The target was a DNA-binding protein: MNIKATNSTAVSKVTTDIKIKYRMSTRGTETVKDVTAEISNDETVVGFFNISKNGVTGFSLHEDHGLTPEEVKQVFQTAIDDCSEVLK

The starting binder was a nanobody (both chains are numbered sequentially): EVQLVESGGGLVQPGGSLTLSCAASGFTLPILLMAWYRQAPGKKRELVAYIWINGFTGYMKSVKGRFTISRDNAKNSVYLQMNSLRAEDTAVYYCAAWEAYATSLYWGQGTLVTVSS

Co-folded model of the target and the binder:
Amino acid sequence: MNIKATNSTAVSKVTTDIKIKYRMSTRGTETVKDVTAEISNDETVVGFFNISKNGVTGFSLHEDHGLTPEEVKQVFQTAIDDCSEVLK
Amino acid sequence: EVQLVESGGGLVQPGGSLTLSCAASGFTLPILLMAWYRQAPGKKRELVAYIWINGFTGYMKSVKGRFTISRDNAKNSVYLQMNSLRAEDTAVYYCAAWEAYATSLYWGQGTLVTVSS
Repeated sequence: MNIKATNSTAVSKVTTDIKIKYRMSTRGTETVKDVTAEISNDETVVGFFNISKNGVTGFSLHEDHGLTPEEVKQVFQTAIDDCSEVLK
Repeated sequence: EVQLVESGGGLVQPGGSLTLSCAASGFTLPILLMAWYRQAPGKKRELVAYIWINGFTGYMKSVKGRFTISRDNAKNSVYLQMNSLRAEDTAVYYCAAWEAYATSLYWGQGTLVTVSS
């Protein structure tokens, strides 16, 4: 029996302009293995995030991402919190 | 260290097509994401399209429906099929790769695409 992957998308609004778009896949009853995400500022992708059950495997922002240090902290914290619920 | 070699750029008429290719080598960890960026004269480099190792993709608005990104994990290569080309697509196109646990992207040298009558 072949089990097809199901793809899911979610969005978190960190601020009015700063959003995280998550994507993940599951196969049948398997739990989510990892979550990929794009970070946007004013509708422009400015970075990427990837996390698995083994922890964060990547977090990178473009040099001119336009976020303040506090907004970067909020993005990272929001992504961890959101993904910890999914990766349980 | 990862090295990226682009090819496929050139001169093409409006409405034409080109395929860009990029081959990655030298990596020791999985390449989580490969992408194409472009930089037109006098403008900042902008993200055009990206593809995650698991196949998820994304595109900038102006190229959706015209450009298709694809990836061959066995060859560690990424491709950008560019159709219905317009003058505003004229730019140097850069391949980029994000290796797992790296803090920044690796970049290729760029390939010039010129769309002109």

All structures and changes in binding described here were predicted by computation; none was measured.

## Candidate 1: F56Y

According to the prediction, F56Y made the binder worse at holding the target. In the starting design, which served as the first reference, Phe56 of CDR2 rested against target Asn7, Arg23 and Met24. Tyrosine adds only a hydroxyl, but the mutant could not be placed reliably on the target, so the cause remained unclear.

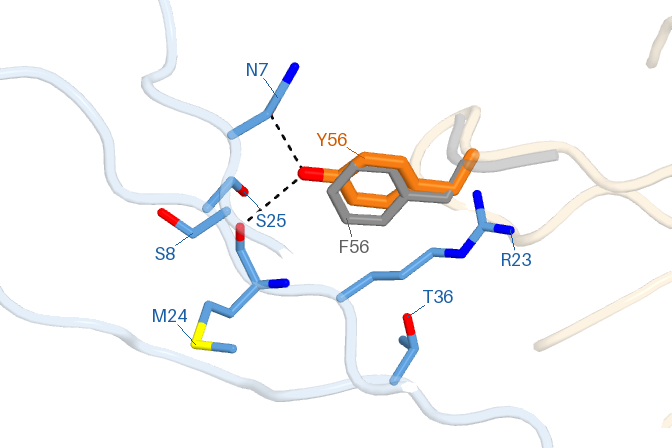
F56Y with the old side chain in gray, the new one in orange, and target residues including Asn7, Arg23 and Met24 in blue. Each close-up shows one of several predicted models, with close polar atoms joined by dashes; only those that persist from model to model count as bonds in the text.

## Candidate 2: A102S

For A102S, predicted binding was about unchanged relative to the reference. Neither alanine nor serine made a consistent target contact from this CDR3 position, so the hydroxyl apparently had nothing to engage. Ala102 was retained.

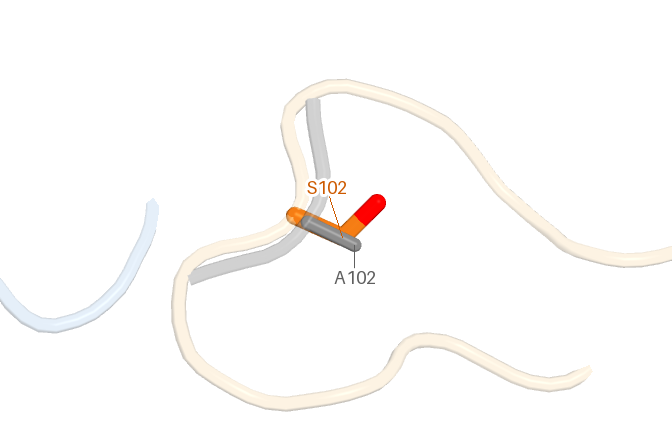
A102S, with no target residue near enough to be drawn.

## Candidate 3: G58L

The computed verdict on G58L was reduced binding. Gly58 of CDR2 had grazed target Arg23, whereas leucine brushed target Glu38 and Val45, and binder Trp52 lost its hydrogen bond to Glu38. The added bulk may have disturbed that bond while offering little in return. Glycine stayed.

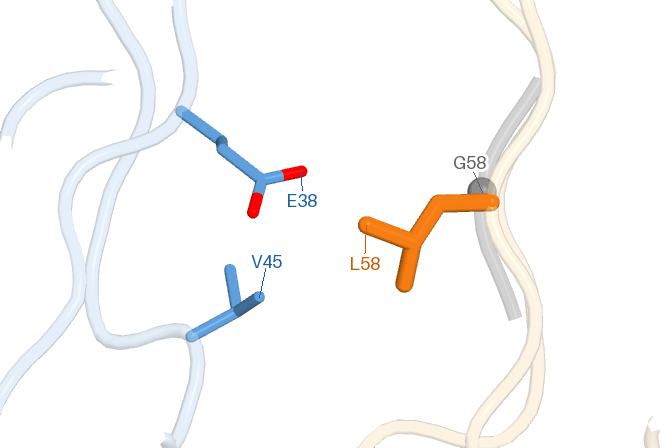
G58L beside target Glu38 and Val45.

## Candidate 4: W98L

W98L in the binder was predicted to strengthen binding. Trp98 of CDR3 had spread across target Phe48, Phe49, Gly58, Phe59 and Ser60, of which leucine kept only Gly58. However, binder Tyr50 gained a hydrogen bond to target Arg23, and binder Leu105 settled against target Ser60. The smaller side chain perhaps let the surrounding interface seat better. This candidate became the reference.

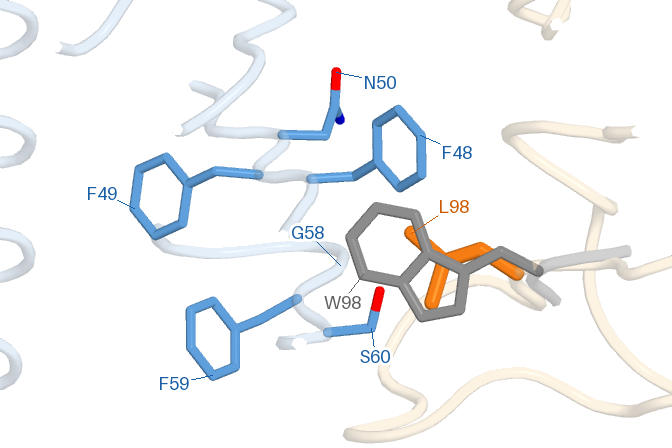
W98L with target residues including Phe48, Gly58, Phe59 and Ser60.

## Candidate 5: L32V

Our model estimated that L32V diminished binding. Leu32 of CDR1 had leaned on target Asn50, while valine only skimmed target Asn50 and Thr57. Being a carbon shorter, it probably lacked the necessary reach. A new contact between binder Tyr101 and target Val56 did not compensate, and leucine was kept.

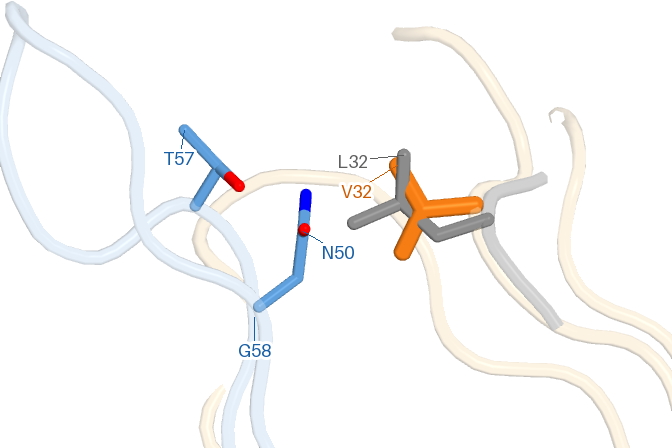
L32V near target Asn50, Thr57 and Gly58.

## Candidate 6: L32P/L105I

According to the prediction, L32P/L105I loosened the binder's hold. Pro32 made only glancing contact with target Asn50, and binder Trp52 lost its hydrogen bond to target Glu38. In CDR3, Ile105 met target Ser60 as leucine had. Poorer packing at position 32 echoed the valine result, although either mutation could have contributed. Neither was carried forward.

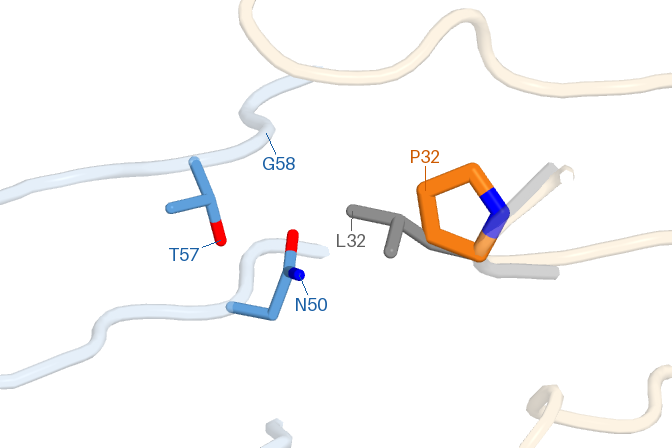
L32P near target Asn50, Thr57 and Gly58.

## Candidate 7: L98K/Y101F

For L98K/Y101F, predicted binding was greatly weakened relative to the reference. Binder Leu98 had covered target Gly58, and Tyr101 of CDR3 had held target Thr57 through packing and a backbone hydrogen bond. The mutant gave no trustworthy arrangement to compare. Burying lysine's charge could have been costly, but its effect could not be separated from the loss of tyrosine's hydroxyl. Both mutations were dropped.

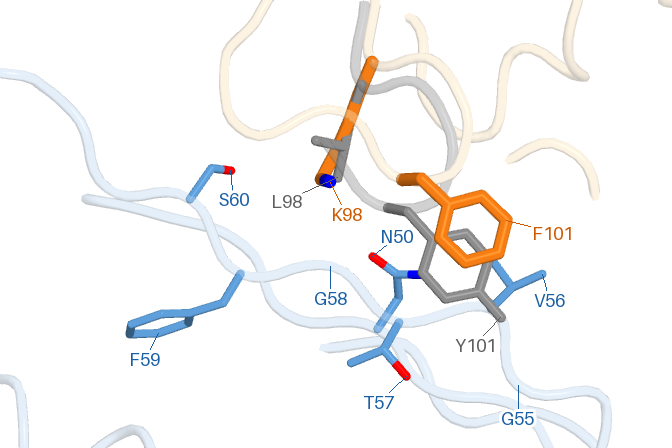
L98K/Y101F with target residues including Thr57, Gly58 and Phe59.

## Candidate 8: T57Y

The computed verdict on T57Y was improved binding. At this CDR2 position, threonine and tyrosine made the same backbone hydrogen bond to target Arg23. The ring acquired no partner of its own, so the contacts did not explain the gain. T57Y joined W98L in the reference.

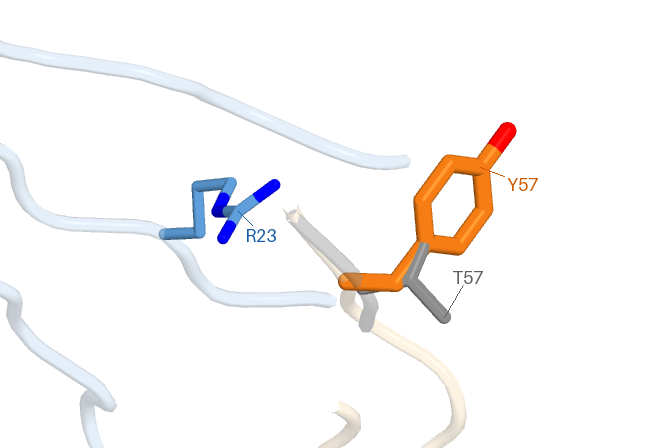
T57Y beside target Arg23.

## Candidate 9: F56P/L105Q

F56P/L105Q in the binder was predicted to weaken binding severely. Pro56 still met target Arg23 but no longer reached Asn7 or Met24, while Gln105 preserved the contact with target Ser60. Proline removes the aromatic surface and constrains the backbone, a plausible cause, though it was not tested alone. The reference stood.

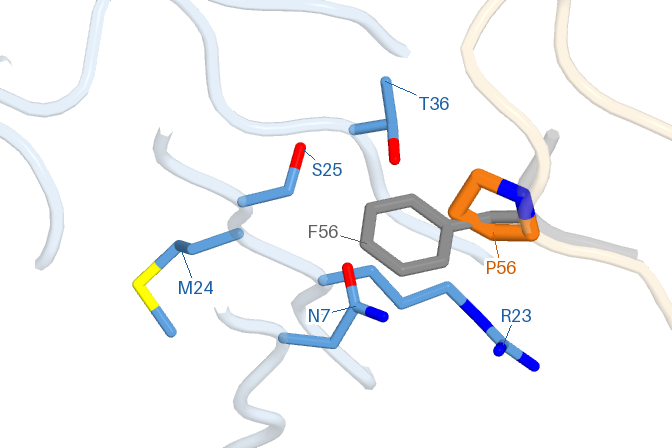
F56P with target residues including Asn7, Arg23 and Met24.

## Candidate 10: F56Y

Our model estimated that F56Y, now made in the W98L/T57Y reference, diminished binding. Tyr56 hydrogen-bonded to the backbone of target Ser8 and Met24 and stayed against Arg23, but gave up phenylalanine's packing with Asn7 and Met24. Binder Trp52 also lost contact with target Phe49. Polar groups must shed water to pair at an interface, so the new bonds may not have repaid the lost packing. Phe56 remained.

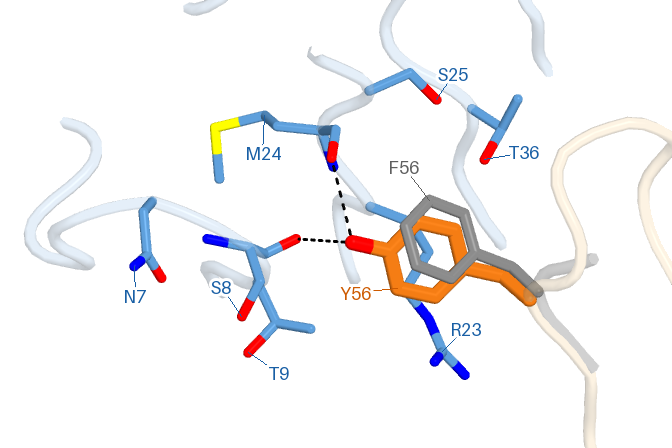
F56Y with target residues including Asn7, Ser8, Arg23 and Met24.

## Candidate 11: Y57F

According to the prediction, Y57F left the binder about as good at holding the target as before. The backbone hydrogen bond to target Arg23 persisted, and the tyrosine hydroxyl appeared dispensable. The reference kept Tyr57.

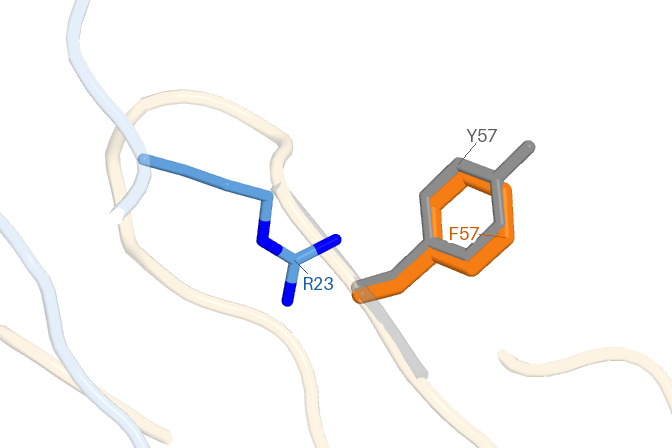
Y57F beside target Arg23.

## Candidate 12: N54Q/A100R

For N54Q/A100R, predicted binding was greatly improved relative to the reference. In CDR2, Asn54 had lightly touched target Thr36, and the longer glutamine brushed Asp34 as well. In CDR3, Ala100 had only grazed target Thr57, whereas arginine formed a salt bridge with target Asp34.

Elsewhere, binder Phe56 gained contact with target Thr36, and binder Leu98 and Thr103 with target Phe59, although binder Trp52 parted from target Asn50. Pairing a long, positive side chain with an acidic one offered a reasonable explanation, but neither mutation was tested alone. Both entered the reference.

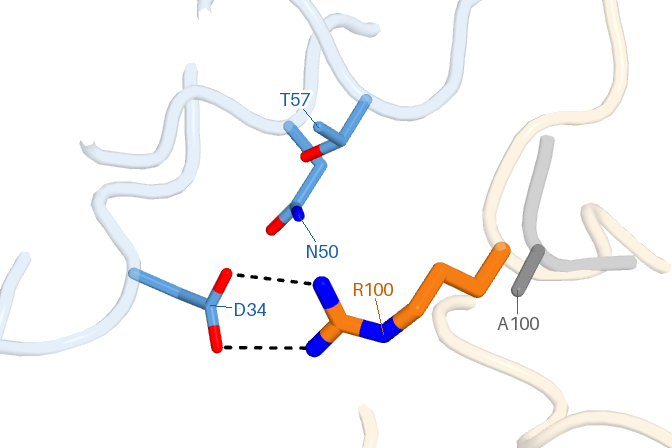
A100R with target Asp34, Asn50 and Thr57.

## Candidate 13: F56W

The computed verdict on F56W was reduced binding. Tryptophan kept target Arg23, Met24 and Thr36 but exchanged Asn7 for Ser25, and binder Leu98 lost contact with target Gly58. Taken with the tyrosine results, this suggested a site matched to the size and nonpolar ring of phenylalanine, which was retained.

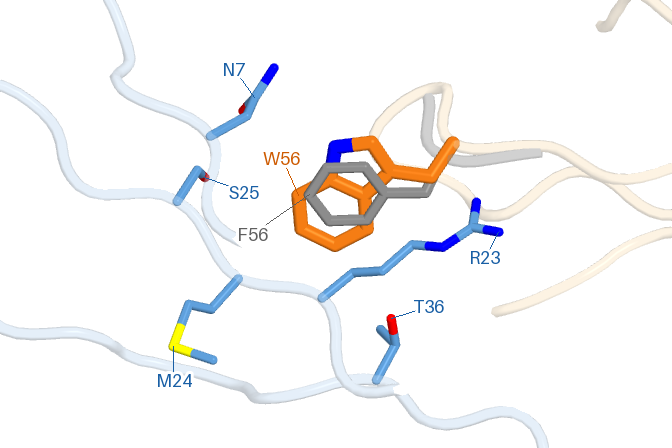
F56W with target Asn7, Arg23, Met24, Ser25 and Thr36.

## Candidate 14: Y101G

Y101G in the binder was predicted to weaken binding. Glycine preserved the backbone hydrogen bond with target Thr57 but had no ring to lay against it. Binder Arg100 lost its salt bridge to target Asp34, and binder Thr103 left target Phe59, though binder Trp52 regained target Asn50. Added flexibility may have unsettled CDR3. The mutation was discarded.

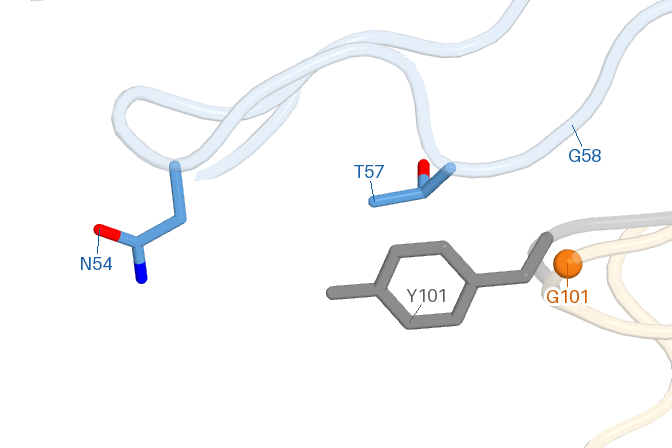
Y101G near target Asn54, Thr57 and Gly58.

## Candidate 15: Y101H

Our model estimated that Y101H diminished binding. Histidine kept both the backbone bond and the packing with target Thr57, so the local contacts did not explain the decline. Farther away, binder Phe56 lost contact with target Thr36. Tyrosine's larger ring possibly positioned the binder better than either histidine or glycine did, and it stayed.

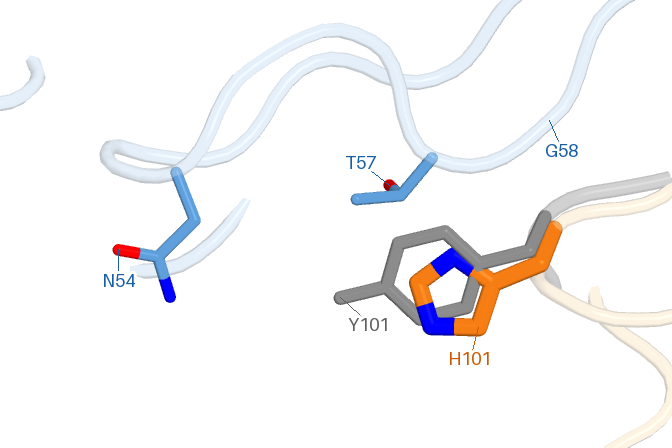
Y101H near target Asn54, Thr57 and Gly58.

## Candidate 16: W52N

According to the prediction, W52N made the binder far worse at holding the target. Trp52 of CDR2 had lain against target Thr36 and Phe48 while hydrogen-bonding to Glu38; asparagine offered only a hydrogen bond to Thr36. Binder Phe56 also lost target Thr36, and binder Arg100 lost its salt bridge. New packing of binder Leu32 with target Thr57, and of binder Tyr50 with target Arg23, did not make up the difference. A small amide apparently could not replace an indole that supplied both a broad surface and a hydrogen-bond donor. Trp52 was kept.

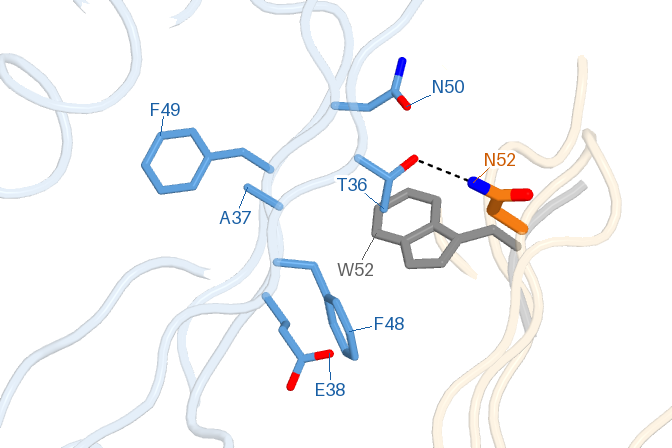
W52N with target residues including Thr36, Glu38 and Phe48.

## The resulting design

The best design carried N54Q/T57Y/W98L/A100R. It was predicted to bind far better than the starting nanobody, and its interface was modelled with confidence.

Its sequence was: EVQLVESGGGLVQPGGSLTLSCAASGFTLPILLMAWYRQAPGKKRELVAYIWIQGFYGYMKSVKGRFTISRDNAKNSVYLQMNSLRAEDTAVYYCAALERYATSLYWGQGTLVTVSS

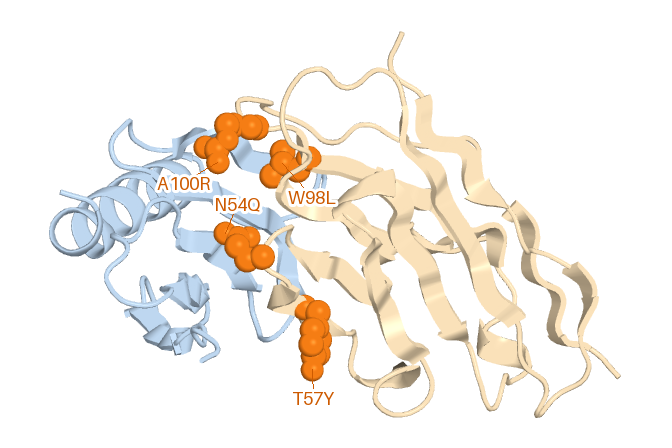
The final complex, with the target in pale blue, the binder in pale orange and the mutated side chains as orange spheres.

The predictions favored a binder that covered the target's strands with aromatic and aliphatic side chains. Binder Leu33, Leu47, Tyr50 and Trp52 gathered around target Phe48, with both aromatics also hydrogen-bonding to target Glu38, while framework Tyr37 engaged target His62. Of these, only Trp52 was varied, and its large ring was strongly preferred to asparagine. Elsewhere in CDR2, the favored choices were phenylalanine at 56, against target Asn7, Arg23, Met24 and Thr36, then tyrosine or phenylalanine at 57, and glycine at 58.

In CDR3, the predictions favored leucine over tryptophan at 98, tyrosine at 101, and arginine at 100 facing target Asp34, accompanied by glutamine at 54 in CDR2. The CDR3 backbone also paired with the target's, through binder Tyr101 to target Thr57, and through binder Ala102 and Ser104 to target Phe59. The changes to avoid, as modelled, were shortening binder Leu32, shrinking Trp52 or Tyr101, adding a hydroxyl or a larger ring at Phe56, and introducing bulk at binder position 58. Prolines at 32 and 56 and lysine at 98 were also disfavored, although each was seen only alongside another mutation.